Antibody Fv substitutions against a TfoX N-terminal domain-containing protein

Target, from Bacteroidota: MAYDEDLEKRLDAALNVFQKSISNYLSKKKMFGGLAIMYKGKMTVGIVKNDLMVRVVEGKMKDILKMDSVRPMDFTNRPLKEFIYVSSDGFKTEEELQNWIELGIEHAQNKLKQ

Starting Fv: VH: QVQLQESGPGLVKPSETLSLTCTVSGFSMTSYWLHWVRQAPGKGLEWLGVIQRSLSTTYNTPFTSRLTISVDTSKNQFSLKLSSVTAADTAVYYCARGHYGVMSHWGQGTLVTVSS VL: EIVLTQSPDFQSVTPKEKVTITCRASQSVGGNLHWYQQKPDQSPKLLIKHAEYQASGIPSRFSGSGSGTDFTLTINSLEAEDAATYYCQQSFSSILTFGQGTKLEIK

Predicted complex (target, then binder):
């Protein structure tokens, strides 16, 4: 089992509360070792093992990374300035999970305006 | 509120085993990496080891043969055992928690003196 | 083992000045470099994580920069309460290491 299936169920439930103008453009993409949610072809959030992966607009990264549960996605040769991992203590409640999804969708929407 | 508190004997005889307990509150131990760090008097910080959320342990190289870190979730405690101590093991011992090697919260520390 | 070498070992500083402390790693740690403050008779306190991100509750005068092997902690407009020993620590390796520390004292 490459990722937390209970978290996938929580994610599915959280996605269902969005307006149809958003939810009609959401899709899942199974990835090696994980799962990603796409909005109009842009990655928003995902699951890697027990962690949530979130794509966040760069201008919000400094404040978000102050949180204990948050770390940057860092590859020594290819730094990813807009990706974070969130540990499970950062999405204990469904409200917290929904807030992370909203940040991921915000990123995708910003990318599409450019 | 997050708290970590070290406890154990302040004096240990050479060649014996140093045994410390960190009692935690305000968080679930299974959600964090749990560390032991020490500081000899007047010296810098020395990382001893960690127990991860999976209960996998990693020990600093000089301590691999002498150090054991374990957890008891039912008591909200994790512990350190350091065997065959010498005067060089005299230090303030800290427990700490965090994610992926970032130690965001620390206990207040406890001095352990190794002396005959 | 990844050795972290801080500079200087000791610095006597005047309030309101800008202070710069460096940490050099013996091999690249990417952005996995963290800074701690330890006041006399106190536990270490996390200041900066992942090279540049302030921990929660840390004053804005503390900032970090760097990547790879060379890292800097900066204190803009030093305050008297900042007299402490500062440590860098890497988490790139499974074996974590600290720098030797930099002690700041007030002139």
């Amino acid at each position: 089992m490459a990722y937390d299936e209970d978290l996938e169920k929580r994610l599915d439930a959280a996605l269902n509360v969005f307006q149809k103008s958003i939810s009609n453009y959401l899709s899942k993409k199974k990835m090696f070792g994980g799962l990603a949610i796409m909005y109009k072809g842009k990655m928003t959030v995902g699951i890697v093992k027990n962690d949530l992966m979130v794509r966040v607009v760069e201008g919000k990264m400094k404040d978000i990374l102050k949180m204990d549960s948050v770390r940057p996605m860092d590859f020594t040769n290819r730094p990813l300035k807009e990706f974070i991992y969130v540990s499970s203590d950062g999405f204990k409640t469904e409200e917290e999970l929904q807030n992370w999804i909203e940040l991921g969708i915000e990123h995708a929407q910003n990318k599409l305006k450019q | 509120q997050v708290q970590l508190q070290e406890s154990g004997p302040g004096l240990v005889k050479p060649s014996e085993t140093l045994s410390l307990t960190c009692t935690v509150s305000g968080f679930s131990m299974t959600s964090y990496w749990l560390h032991w760090v020490r500081q000899a008097p007047g010296k810098g910080l020395e990382w001893l080891g960690v127990i991860q959320r999976s209960l996998s342990t990693t020990y600093n190289t000089p301590f691999t043969s002498r150090l054991t870190i374990s957890v008891d979730t039912s008591k909200n405690q994790f512990s350190l055992k350091l065997s065959s101590v010498t005067a060089a093991d005299t230090a303030v011992y800290y427990c700490a928690r965090g994610h992926y090697g970032v130690m965001s919260h620390w206990g207040q520390g406890t001095l352990v003196t190794v002396s005959s | 083992e990844i050795v972290l070498t801080q500079s200087p070992d000791f610095q006597s500083v005047t309030p309101k000045e800008k202070v710069t402390i460096t940490c050099r790693a013996s091999q690249s740690v990417g952005g996995n470099l963290h800074w701690y403050q330890q006041k006399p008779d106190q536990s270490p306190k996390l200041l900066i994580k992942h090279a540049e991100y302030q921990a929660s509750g840390i004053p804005s005068r503390f900032s970090g920069s760097g990547s790879g092997t060379d890292f800097t902690l900066t204190i803009n407009s030093l305050e008297a309460e900042d007299a402490a020993t500062y440590y860098c620590q890497q988490s790139f390796s499974s074996i974590l290491t600290f720098g030797q520390g930099t002690k700041l004292e007030i002139k």

HC and LC mark residues of the binder's heavy and light chains, numbered sequentially along each sequence. The structures are computed, and every change in binding is a prediction rather than a measurement.

The target site takes in D51, the stretch from L65 to P72, D74, S87 to D89, and K92. In the starting design, the heavy chain faces mainly acidic groups: HC R53 and HC Y100 meet target D51, HC R97 and HC S104 meet target D68, and HC Y32 and HC H99 meet target D89. LC K49, LC H50 and LC Y53 lie along target L65 to P72. Each candidate is built on and compared with the baseline, the best design so far.

1. Q: If HC S31D is made, is the result a stronger or weaker binder? A: Stronger, by prediction. The serine, in CDR-H1, only grazes target S88 and D89. Aspartate hydrogen-bonds to target S88, rests against D89 and forms a salt bridge with K92. Pairing with that lysine probably makes a carboxylate worthwhile even beside an acidic neighbour. HC S31D joins the baseline.

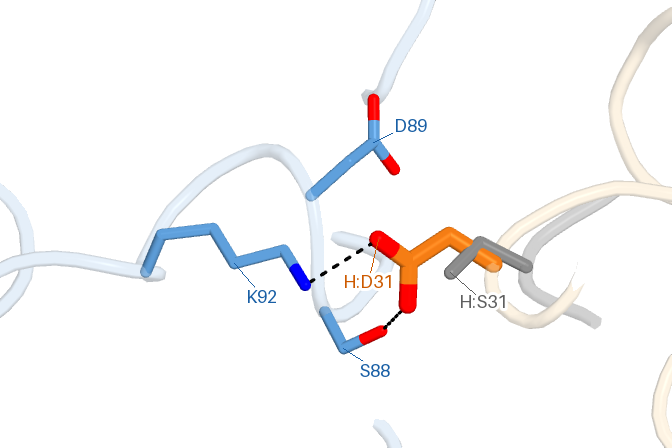
HC S31D is shown with target S88, D89 and K92, with the old side chain gray, the new one orange and the target residues blue. The close-ups each come from a single predicted structure, whose polar contacts are dashed; some don't hold up in repeat predictions, and the text doesn't count them.

2. Q: How does HC Y32H compare with the baseline in affinity? A: The predictions match closely. Histidine at this CDR-H1 position still lies against target D89 but lacks tyrosine's hydrogen bond to it. Nearby, HC H99 trades its own hydrogen bond to target D89 for packing against S69 and D89, and HC D31 comes close to the like charge of target D89. Gains and losses may cancel. The baseline keeps tyrosine.

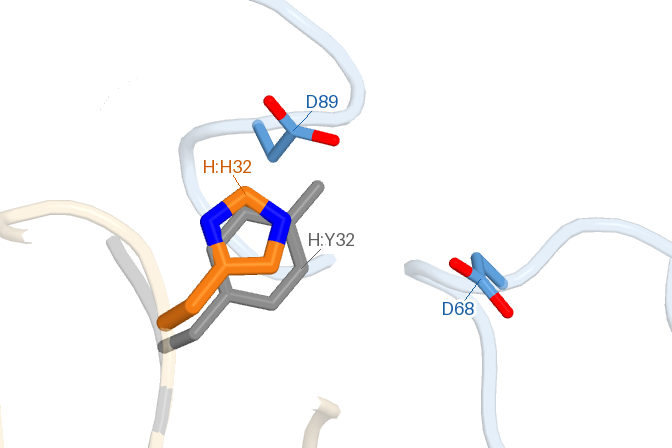
HC Y32H is shown with target D68 and D89.

3. Q: Would HC H99Y/Y100K bind better or worse than the baseline? A: Far worse, as modelled. In CDR-H3, the histidine sits against target D68 and S87 and hydrogen-bonds to S87 and D89, while the tyrosine hydrogen-bonds to target D51 and leans on R71. The candidate cannot be placed reliably on the target. Both sets of contacts are at risk, and this pair alone cannot apportion the damage. Neither substitution is kept.

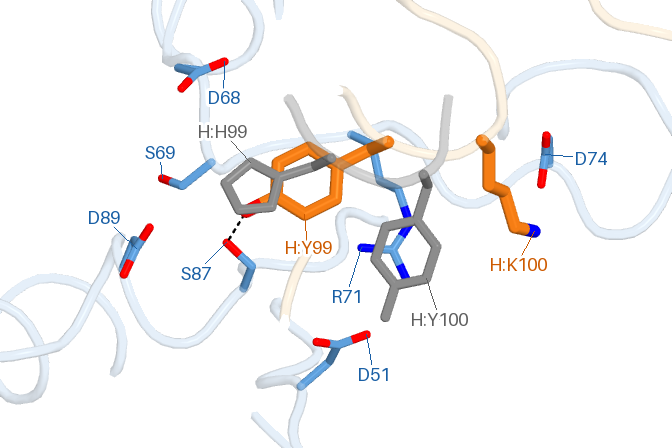
HC H99Y/Y100K is shown with target D51, D68, R71, S87 and D89.

4. Q: How does LC A55Q rate as a change to binding? A: Most likely very harmful, the prediction says. The CDR-L2 alanine only brushes target K66, and the glutamine candidate has no dependable bound structure. So faint a contact does not explain the loss, though a long polar side chain may be hard to accommodate here. The baseline is unchanged.

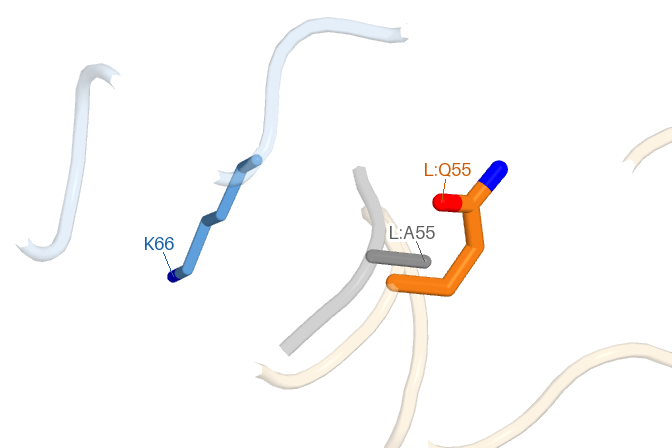
LC A55Q is shown beside target K66.

5. Q: Would you expect LC K49Y to help the binder engage the target? A: No, it is predicted to hinder engagement severely. This framework lysine hydrogen-bonds to the backbone of target L65, M67 and V70. An ammonium group can serve several carbonyls at once, which a bulky ring with a single hydroxyl presumably cannot. The tyrosine's own position is uncertain, and lysine stays.

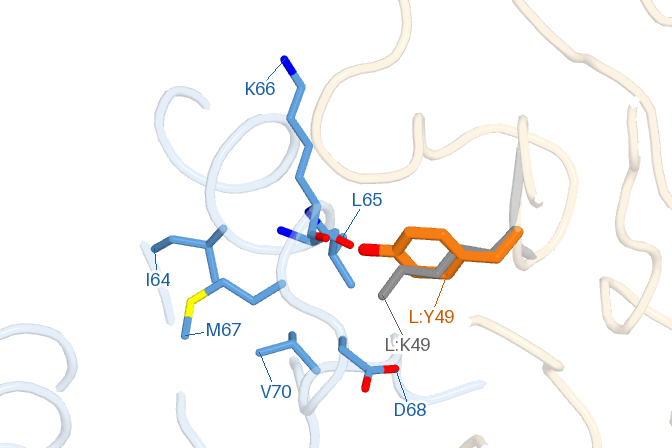
LC K49Y is laid onto the baseline pose near target L65, M67 and V70.

6. Q: If LC H50M is made, does binding suffer? A: Yes, computed binding suffers greatly. The CDR-L2 histidine rests against target R71 and P72. No trustworthy arrangement emerges for methionine, but a flat, polar ring may suit this surface better than a flexible, nonpolar chain. Histidine is retained.

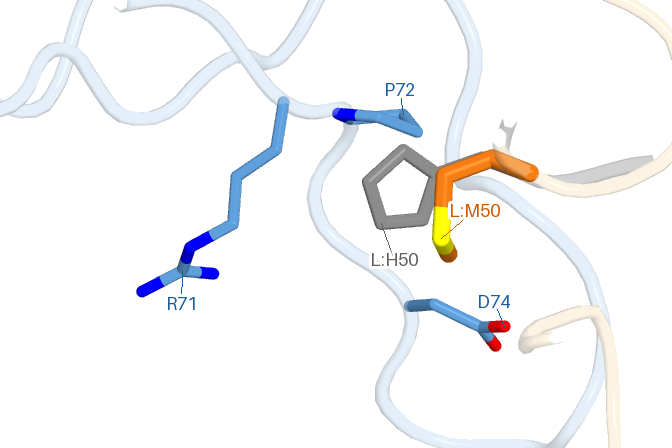
LC H50M is shown with target R71, P72 and D74.

7. Q: Does HC S104V make a stronger or weaker binder? A: A much weaker one is predicted. The CDR-H3 serine hydrogen-bonds to target D68, which also forms a salt bridge with HC R97. Valine has no hydroxyl to offer, and its branched side chain may crowd the carboxylate, although the model is too uncertain to show this. Serine stays.

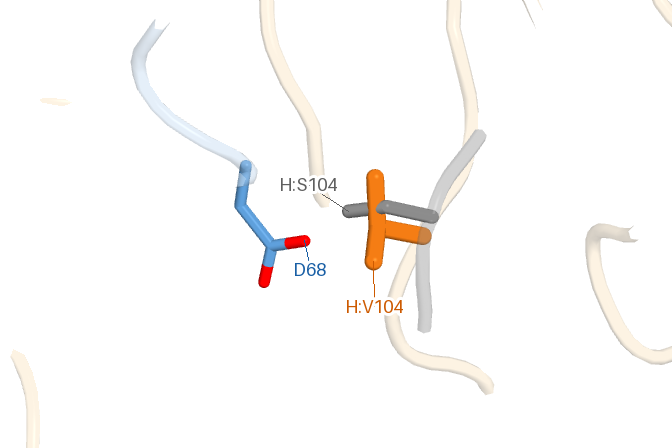
HC S104V is shown beside target D68.

8. Q: How does the affinity of LC N32S/E52L compare with the baseline? A: It falls far short in the prediction. The CDR-L1 asparagine only skims target D74, as the CDR-L2 glutamate does target P79, and neither replacement can be located with confidence. These slight contacts leave the large drop unexplained. The pair is set aside.

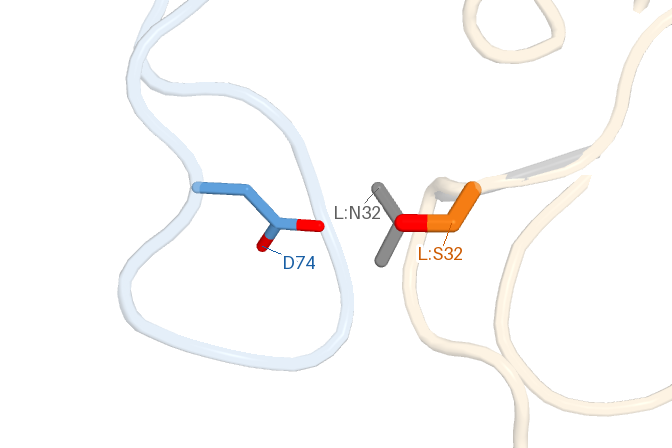
LC N32S is laid onto the baseline pose near target D74.

9. Q: Would LC Y53K bind better or worse than the baseline? A: Far worse, by computation. The CDR-L2 tyrosine covers target L65 and P72, a nonpolar patch. The lysine candidate has no reliable placement; a slender, charged side chain is probably a poor stand-in for the broad ring. Tyrosine remains.

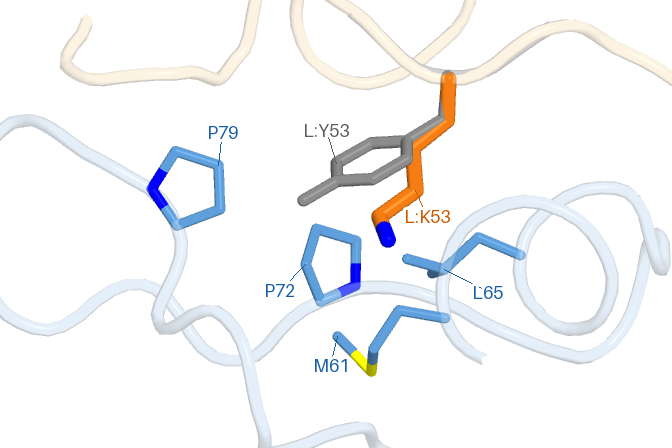
LC Y53K is laid onto the baseline pose near target M61, L65, P72 and P79.

10. Q: How does LC K49E/Y53E rate as a change to binding? A: It is predicted to be very harmful. Glutamate cannot donate the lysine's hydrogen bonds to the backbone of target L65, M67 and V70, and in place of the tyrosine it would put charge against target L65 and P72. Either could matter, and no convincing complex is available to separate them. Both substitutions are dropped.

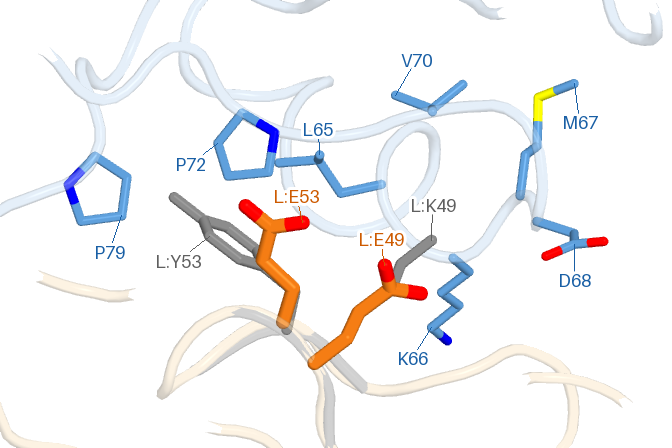
LC K49E/Y53E is laid onto the baseline pose near target L65, M67, V70 and P72.

11. Q: Should LC E52V help the binder engage the target? A: No, it is expected to hinder engagement badly. The glutamate makes only glancing contact with target P79, and the valine's placement is unresolved, so the contacts give no explanation. Together with candidate 8, this suggests that aliphatic side chains are unwelcome here, though only valine is tried alone. Glutamate stays.

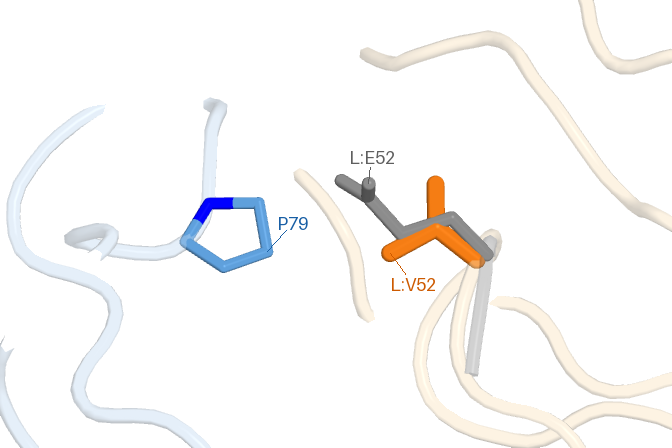
LC E52V is laid onto the baseline pose near target P79.

12. Q: If LC Y53R is made, does binding suffer? A: Yes, predicted binding falls sharply, and no dependable complex results. Arginine has a flat end group, but it is charged and apparently cannot replace the ring on target L65 and P72. The lysine and glutamate candidates fit the same reading. Tyrosine is kept.

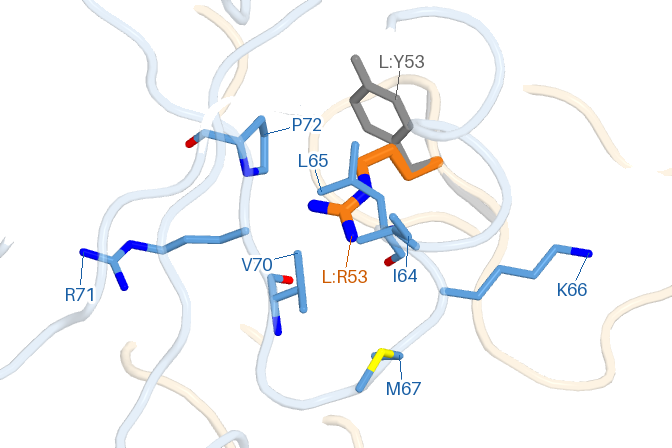
LC Y53R is laid onto the baseline pose near target L65, V70, R71 and P72.

13. Q: Does HC H99Y alone make a stronger or weaker binder? A: Much weaker, as modelled, with no settled binding arrangement. The larger tyrosine probably cannot fit against target D68 and S87 while reproducing histidine's hydrogen bonds to S87 and D89. This substitution could account for candidate 3 by itself, leaving the effect of HC Y100K unknown. Histidine stays.

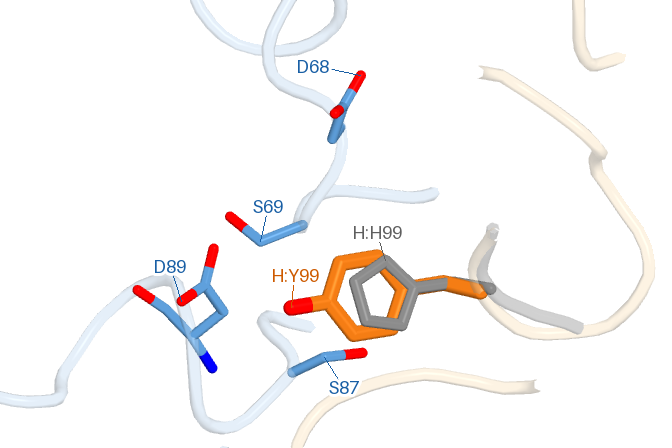
HC H99Y is shown with target D68, S69, S87 and D89.

14. Q: How does LC A55F compare with the baseline in affinity? A: It outperforms the baseline in the prediction. Where alanine scarcely reaches target K66, phenylalanine lies against target D68, and HC H99 gains packing against target S69. Since glutamine fares badly here, added size is not enough; a rigid, nonpolar ring seems to fill the space more suitably. LC A55F joins the baseline.

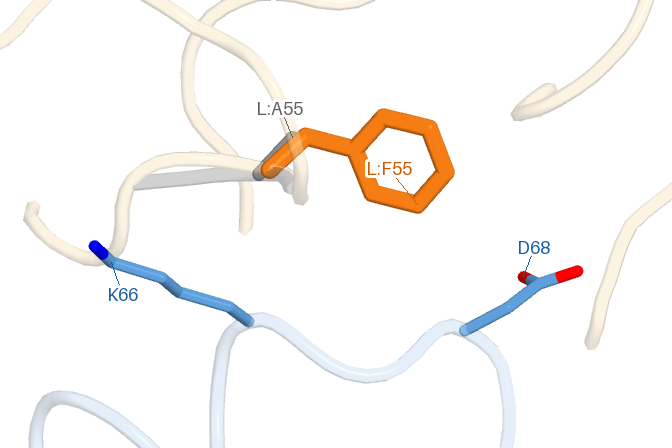
LC A55F is shown with target K66 and D68.

15. Q: Would LC F92S bind better or worse than the baseline? A: Neither; predicted binding is about the same. This CDR-L3 position makes no lasting target contact with either side chain, which probably explains its tolerance. HC H99 loses its packing against target S69 at no evident cost. The baseline keeps phenylalanine.

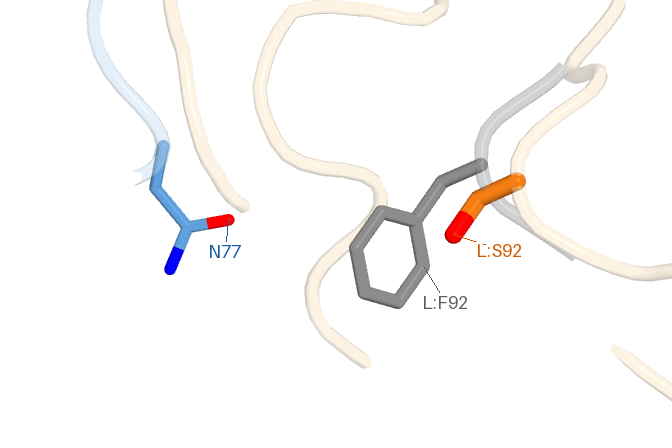
LC F92S is shown with target N77.

16. Q: How does HC S54D/LC N32K rate as a change to binding? A: Most likely beneficial, the prediction says. Neither serine nor aspartate at the CDR-H2 position holds a contact with the target, and the LC lysine, like the asparagine before it, only grazes target D74. HC H99 loses its packing against target S69. Attraction between the lysine and target D74 is plausible, but the contacts do not explain the gain, and neither substitution can be credited alone. Both are carried forward.

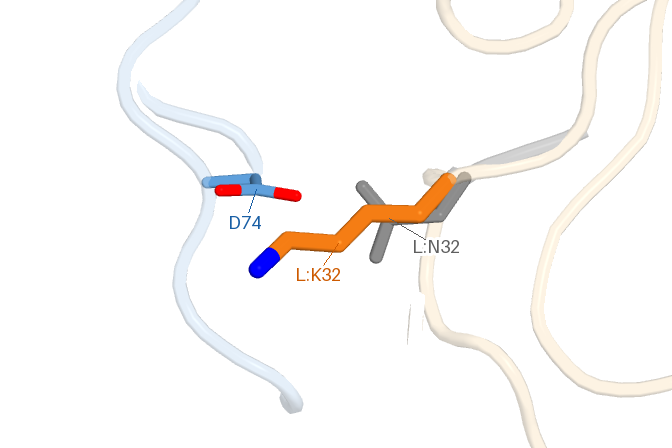
LC N32K is shown beside target D74.

The best design overall is candidate 16, carrying HC S31D/S54D and LC N32K/A55F. Its predicted binding is far better than that of the starting design, and its interface is modelled with moderate confidence.

Final Fv: VH: QVQLQESGPGLVKPSETLSLTCTVSGFSMTDYWLHWVRQAPGKGLEWLGVIQRDLSTTYNTPFTSRLTISVDTSKNQFSLKLSSVTAADTAVYYCARGHYGVMSHWGQGTLVTVSS VL: EIVLTQSPDFQSVTPKEKVTITCRASQSVGGKLHWYQQKPDQSPKLLIKHAEYQFSGIPSRFSGSGSGTDFTLTINSLEAEDAATYYCQQSFSSILTFGQGTKLEIK

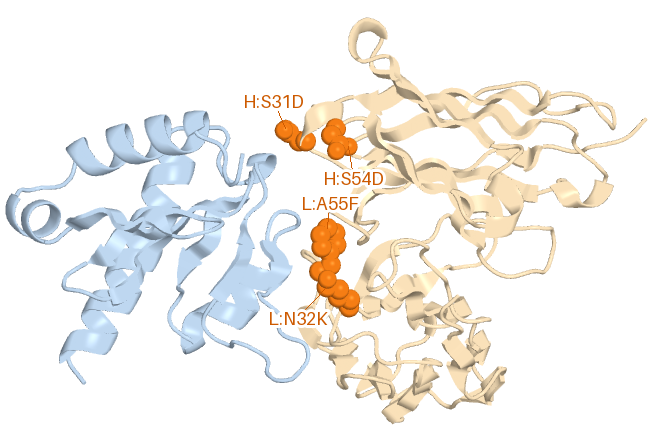
The whole final complex is shown with the target pale blue, the binder pale orange and the side chains that differ from the start as orange spheres.

On the heavy chain, the predictions favor positive charges and hydrogen-bond donors facing the target's aspartates: HC R53 and HC Y100 at target D51, HC R97 and the small hydroxyl of HC S104 at target D68, and the compact ring of HC H99 at target S87 and D89. HC position 32 accepts tyrosine or histidine against target D89, while HC position 31 does better with an aspartate that reaches target S88 and K92.

On the light chain, they favor LC K49 donating hydrogen bonds to the target backbone, with rings around it: LC H50 on target R71 and P72, LC Y53 on target L65 and P72, and LC F55 on target D68. In the final model, LC K49 also rests against target K66, whose backbone hydrogen-bonds to that of LC S56. HC D54 and LC K32 are supported only as a pair.

The predictions argue against tyrosine at HC 99 or LC 49, valine at HC 104 or LC 52, methionine at LC 50, charge at LC 53 and glutamine at LC 55. As LC 52 and LC 55 show, a residue that hardly meets the target is not necessarily free to change.